Engineer: What surface does the binder cover? The target is a sensor histidine kinase from Myroides, possibly just one domain: MIEDLLALQKNQWNTEFLLDYENTVDLEDLPALDKVNTYFIIREAIQNVNKYSQASICKVSFTKEKKNVVIKIKDNGVGFDEGSSRDGMGLHNMNERAIALHSELIIYSKKGMGTELMFKIKIK

The starting nanobody is: EVQLQASGGGLVQAGGSLRLSCAASRSLSTFLAMGWYRQAPGKQRELVASINLKGGTNYPDSVKGRFAISRDNAENTVYLQMNSLKPEDTAVYYCNTLDSSFRHFWGQGTQVTVSS

The predicted pose of the binder on its target:
Amino acid sequence: MIEDLLALQKNQWNTEFLLDYENTVDLEDLPALDKVNTYFIIREAIQNVNKYSQASICKVSFTKEKKNVVIKIKDNGVGFDEGSSRDGMGLHNMNERAIALHSELIIYSKKGMGTELMFKIKIK
Amino acid sequence: EVQLQASGGGLVQAGGSLRLSCAASRSLSTFLAMGWYRQAPGKQRELVASINLKGGTNYPDSVKGRFAISRDNAENTVYLQMNSLKPEDTAVYYCNTLDSSFRHFWGQGTQVTVSS
């Protein structure tokens, strides 16, 4: 699913999307709703990179951290300062989905240095 | 670690051109992306151009159509061609590389001054 989403991006934009999926990560046993919420957060984040970042590279990574999988979407684009208007980025919808995952959406961004979006998913 | 040596800056009249070069101390293929940034006095450093491993490029609107980033893997060198220069392009220009861990490596800046 995520691999298919990233493959669709290759031919439409100047941004290269990379997938870094740690070998110990296994999401097969996640509840269906958790899979859906995860997918749509990632999809919205990728859309924001395409629409707003002017990035040449974006990495989507899945790493295991104890009972969690940490998901990061990180780009080398223009970024933005804290407090800047972010209308149209879908942040409200992504936050609601992160809450449904019992998680928190964390965004690190600095103008000129790119953006990182991070959230966690509990696993067994 | 990674050494980046930028050169090619100088004084130029508005409407003129300059070409910046950045020599890297190791193969460009070891980086995810390379780029040029600039910083004017009293302003934050801003992205000017970036290029990924597949040759995809990105520019902010302020320079799009006037600036072109390129690279030469055989020479381990990244270039920025700057055309139709304006006084607002005056800044210190920095080259940058990004490794697989998203760590930034910076060169020393080169001054570009555009007179009216």

Analyst: Mostly strands and their adjoining loops, with the target's Leu18 and Ile57 amid polar and charged residues. All structures and outcomes here are computed, not measured. Numbering is sequential along each chain, not an antibody scheme.

Engineer: The binder's Leu32 in CDR1 touches the target's Leu18 and Ile57, and its Phe102 in CDR3 rests on Ile57, Lys59, Lys74 and Asp75. How should L32Y/F102M compare with the start?

Analyst: Binding is likely impaired. No reliable pose emerges, and neither substitution can be singled out.

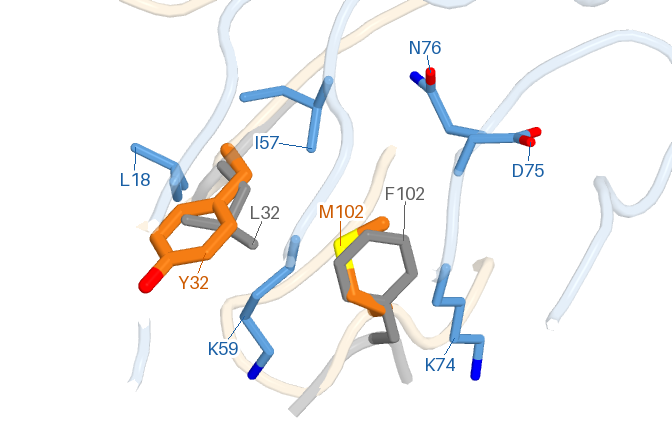
L32Y/F102M near the target's Leu18, Ile57 and Lys74, with old side chains gray, new ones orange and target residues blue. Dashes in these pictures mark polar contacts in a single prediction; the description keeps to bonds found in a majority of the models.

Engineer: I only have budget for improvements. Does F102I, replacing that same ring, qualify?

Analyst: It doesn't; predicted binding drops, and the placement is uncertain. A branched side chain may cover the target's Ile57 and lysine stems less well than a flat ring.

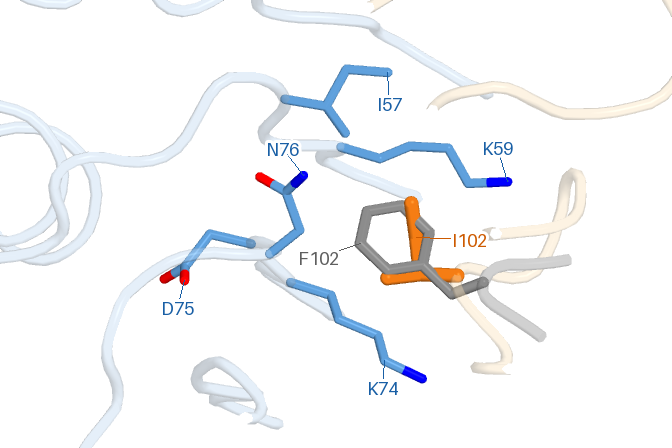
F102I near the target's Ile57, Lys59 and Lys74.

Engineer: The binder's Asn58 in CDR2 touches the target's Gln54 and Ala55, hydrogen-bonding to the latter's backbone. Would N58L/F102Y help or hurt?

Analyst: Hurt badly, the prediction says, leaving no dependable pose. Leucine's side chain cannot make that bond, though either change could be responsible.

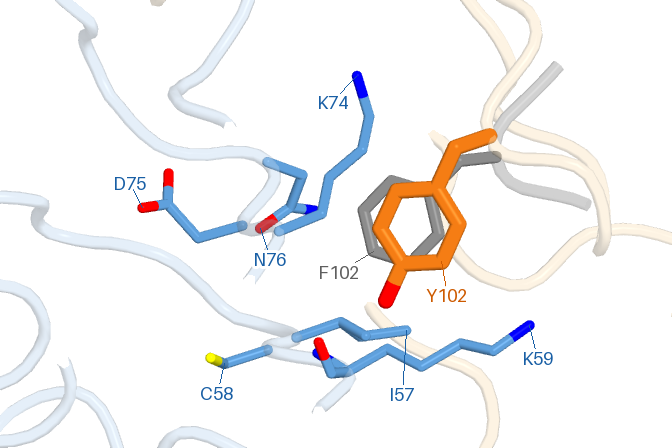
F102Y near the target's Ile57, Lys59 and Lys74.

Engineer: If F102Y were built alone, would it beat the start?

Analyst: Probably not; it is predicted to fall far short, again without a settled pose. The added hydroxyl, perhaps costly to bury, is enough by itself.

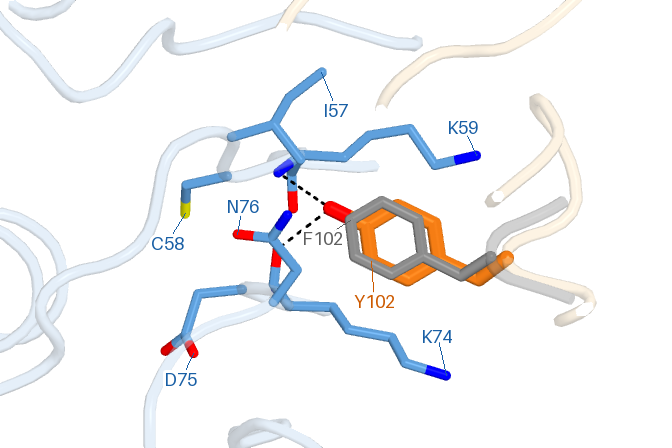
F102Y alone beside the target's Ile57, Lys74 and Asp75.

Engineer: The binder's Ser100 in CDR3 makes a backbone hydrogen bond to the target's Lys59. Any benefit from S100R/F102W?

Analyst: Yes, a predicted benefit, making this the current lead. Arg100 keeps that bond, while Trp102 retains phenylalanine's contacts and adds the target's Asn76. The broader ring plausibly helps, but the two changes aren't separated.

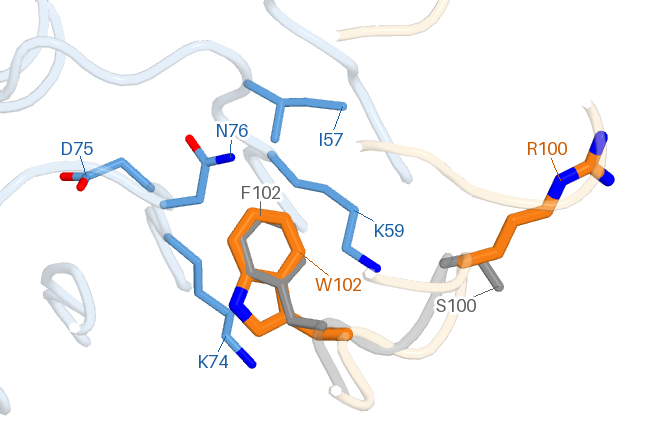
S100R/F102W beside the target's Ile57, Lys59 and Asn76.

Engineer: The binder's Ser50 in CDR2 hydrogen-bonds to the target's Ser56. What is expected of S50T against the current lead?

Analyst: Binding is likely much improved, so it carries forward. Thr50 keeps that bond, adds one to the target's Asn76 and nestles against Ala55 and Ser56. Its methyl probably fills spare room without sacrificing the hydroxyl. The binder's framework Gln44 and Leu47 also reach the target's Asp81 and Val78, respectively, though Arg100 loses its backbone bond.

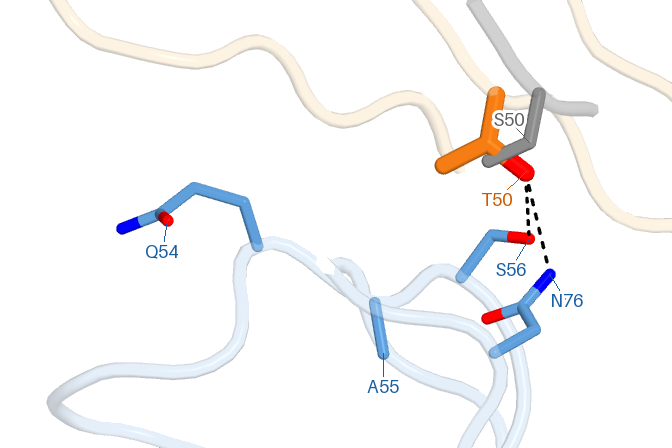
S50T beside the target's Ala55, Ser56 and Asn76.

Engineer: The binder's Asn58 still touches the target's Gln54 and bonds to the Ala55 backbone. Does N58Y earn a place in my budget?

Analyst: No; modelled binding falls sharply. Tyr58 meets the target's Trp13 and bonds to Gln54, but the Ala55 bond goes, as do the Gln44 and Leu47 framework contacts. The bulky ring may shift the whole binder.

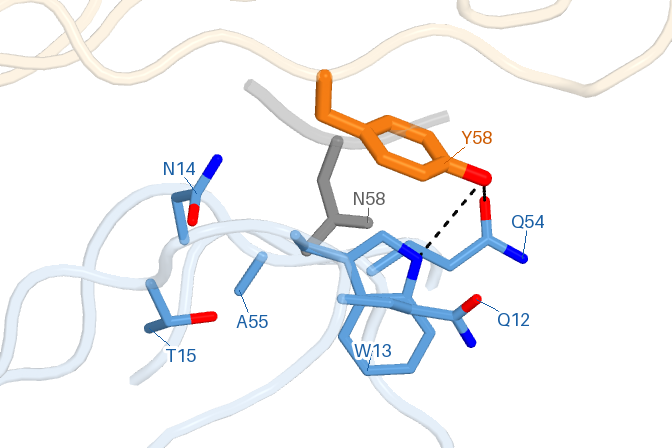
N58Y beside the target's Trp13, Gln54 and Ala55.

Engineer: The binder's Ala33 in CDR1 sits against the target's Ile57, and Thr50 bonds to Ser56 and Asn76. Is A33W/T50Q a help or a hindrance?

Analyst: A severe predicted hindrance, with no convincing pose. Both side chains grow, so crowding is plausible at either site.

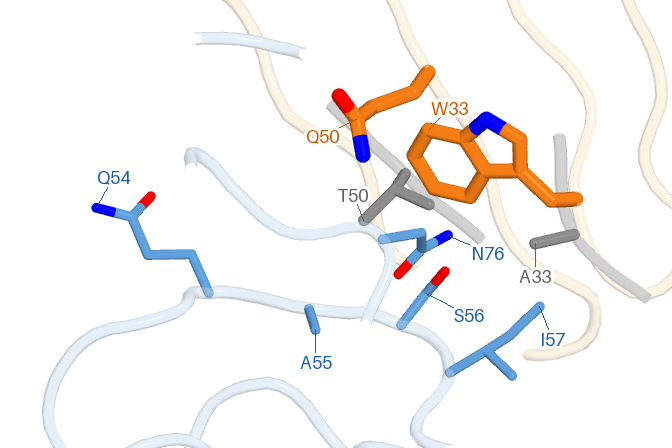
A33W/T50Q near the target's Ser56, Ile57 and Asn76.

Engineer: The binder's Leu98 in CDR3 only grazes the target's Ile57 and Asn76. Would N58D/L98I, which also replaces the amide bonded to Ala55, beat the current lead?

Analyst: Probably not; it is expected to fall short. Ile98 sits more snugly on both residues, but Asp58 loses the Ala55 bond and some framework contacts vanish. Aspartate lacks asparagine's hydrogen-bond donor, which may matter, though Ile98 could contribute.

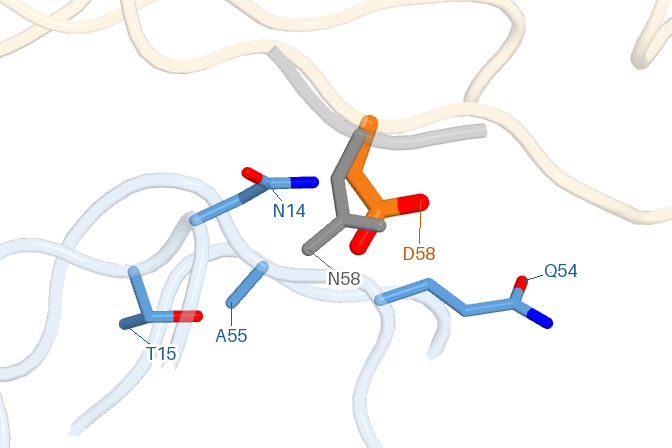
N58D beside the target's Gln54 and Ala55.

Engineer: Any gain from A33S, at the alanine touching the target's Ile57?

Analyst: None; it is a large predicted liability. Ser33 bonds to the target's Ser56 and Asn76 but leaves Ile57, while the binder's Thr50 loses its Ser56 bond and Ala55 contact. Despite other new contacts, the hydroxyl seems to compete with Thr50.

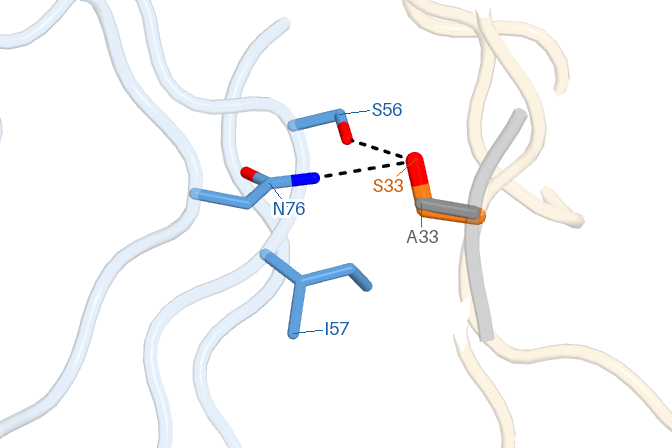
A33S beside the target's Ser56, Ile57 and Asn76.

Engineer: The binder's Trp102 spans the target's Ile57, Lys59 and Lys74 through Asn76. What is the outlook for W102Y?

Analyst: Binding is likely much impaired. Tyr102 bonds to the backbone from Lys74 through Asn76 but gives up Ile57. Those bonds apparently don't repay the lost packing, consistent with F102Y.

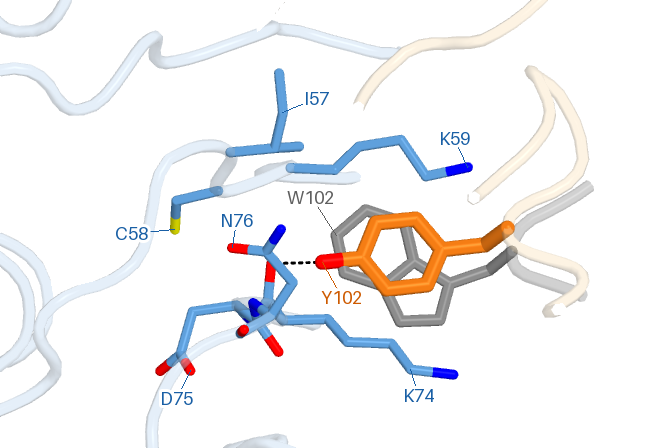
W102Y beside the target's Ile57, Lys74 and Asn76.

Engineer: The binder's Tyr59 in CDR2 just brushes the target's Gln54, which Asn58 also touches. Is N58Y/Y59I worth funding?

Analyst: It isn't; predicted binding drops steeply and no trustworthy pose appears. N58Y alone was already costly, and Ile59 doesn't rescue it.

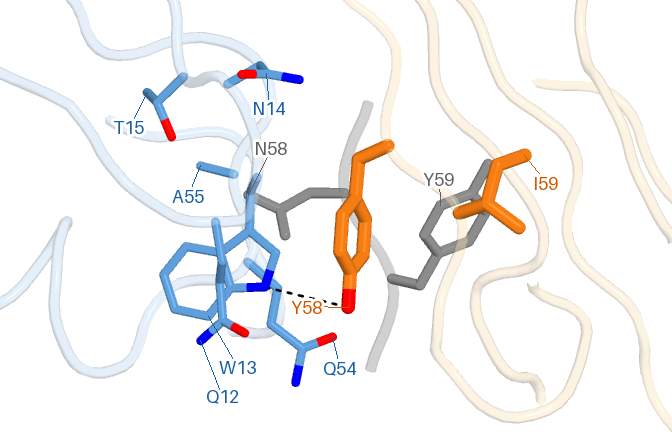
N58Y/Y59I near the target's Gln54 and Ala55.

Engineer: The binder's Leu53 in CDR2 hardly reaches the target's Glu16, while Leu32 lies on Leu18 and Ile57. Does L32V/L53Y help or hurt?

Analyst: It is predicted to help, and becomes the current lead. Val32 keeps both contacts; Tyr53 bonds to Glu16 and covers Glu16, Leu18 and Ile57. The binder's Arg100 also touches Leu18, forms a salt bridge with the target's Asp20 and regains its Lys59 bond. Tyrosine's ring and hydroxyl seem suited to this mixed patch, though valine may share the credit.

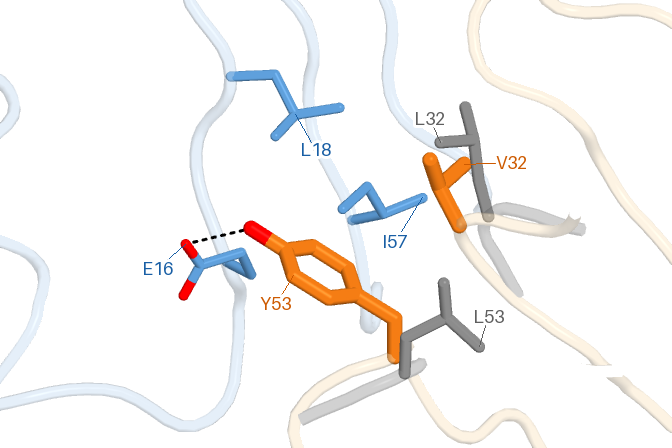
L32V/L53Y beside the target's Glu16, Leu18 and Ile57.

Engineer: The binder's Val32 and Trp102 both touch the target's Ile57. Would V32K/W102K outdo the current lead?

Analyst: Probably not; it is modelled as far weaker, with no credible pose. Either charge may suit that hydrophobic patch poorly, and Lys102 could repel the target's Lys59 and Lys74.

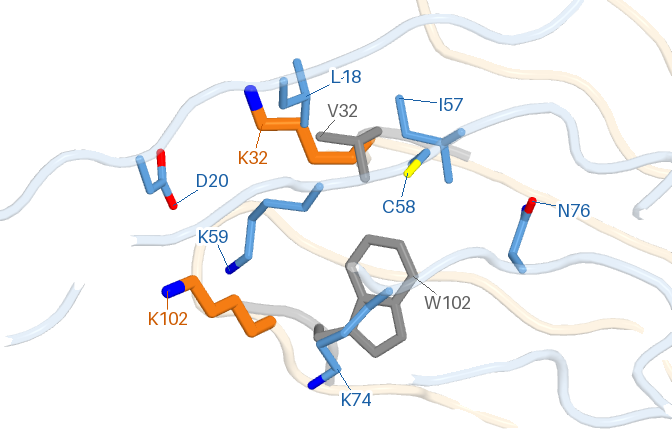
V32K/W102K laid onto the earlier design's pose, near the target's Leu18, Ile57, Lys59 and Lys74.

Engineer: The binder's Thr57 in CDR2 bonds through its backbone to the target's Asn14. Any benefit from T57D/W102V, which also replaces the ring over Ile57?

Analyst: No, a predicted liability. Asp57 preserves its bond. Val102 still touches the target's Lys59 and Lys74, gaining a backbone bond to the latter, but loses Ile57, Asp75 and Asn76. Reduced coverage is the likelier cause, though it isn't isolated.

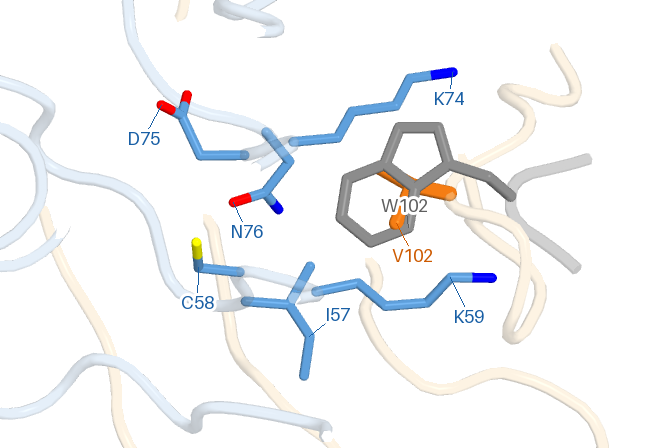
W102V near the target's Ile57, Lys59 and Lys74.

Engineer: The binder's Asn52 in CDR2 bonds to the backbones of the target's Asn14 and Ser56, and Tyr53 bonds to Glu16. What is forecast for N52I/Y53W?

Analyst: Binding is likely much impaired, and the pose is unresolved. Losing the amide, the hydroxyl or both could explain it.

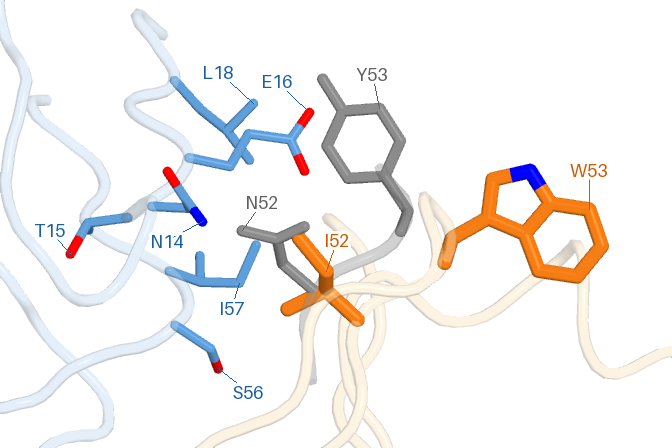
N52I/Y53W near the target's Asn14, Glu16 and Ser56.

Engineer: Which design comes out best?

Analyst: The one carrying L32V/S50T/L53Y/S100R/F102W, predicted to bind far better than the start, with a confidently modelled interface: EVQLQASGGGLVQAGGSLRLSCAASRSLSTFVAMGWYRQAPGKQRELVATINYKGGTNYPDSVKGRFAISRDNAENTVYLQMNSLKPEDTAVYYCNTLDRSWRHFWGQGTQVTVSS

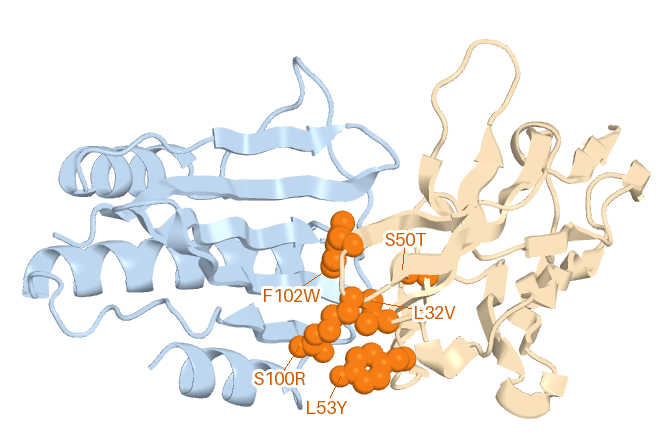
The final complex, with the target pale blue, the binder pale orange and side chains that differ from the start as orange spheres.

Engineer: What does this target want from a binder?

Analyst: The predictions favor covering its Leu18 and Ile57 with the binder's compact Val32 and Ala33 and aromatic Tyr53 and Trp102. They favor small polar side chains, the binder's Thr50, Asn52 and Asn58, bonding around the target's Ala55 and Ser56, and Arg100 reaching the target's Asp20. The framework's Leu47 and Trp106 add packing on the target's Gly77, Val78 and Met113.

They disfavor tyrosine or nonaromatic side chains at binder position 102, a hydroxyl at 33 and replacing Asn58, with some of that evidence coming from paired substitutions. New hydrogen bonds appear to be a poor trade when they displace existing bonds or packing on the target's Ile57.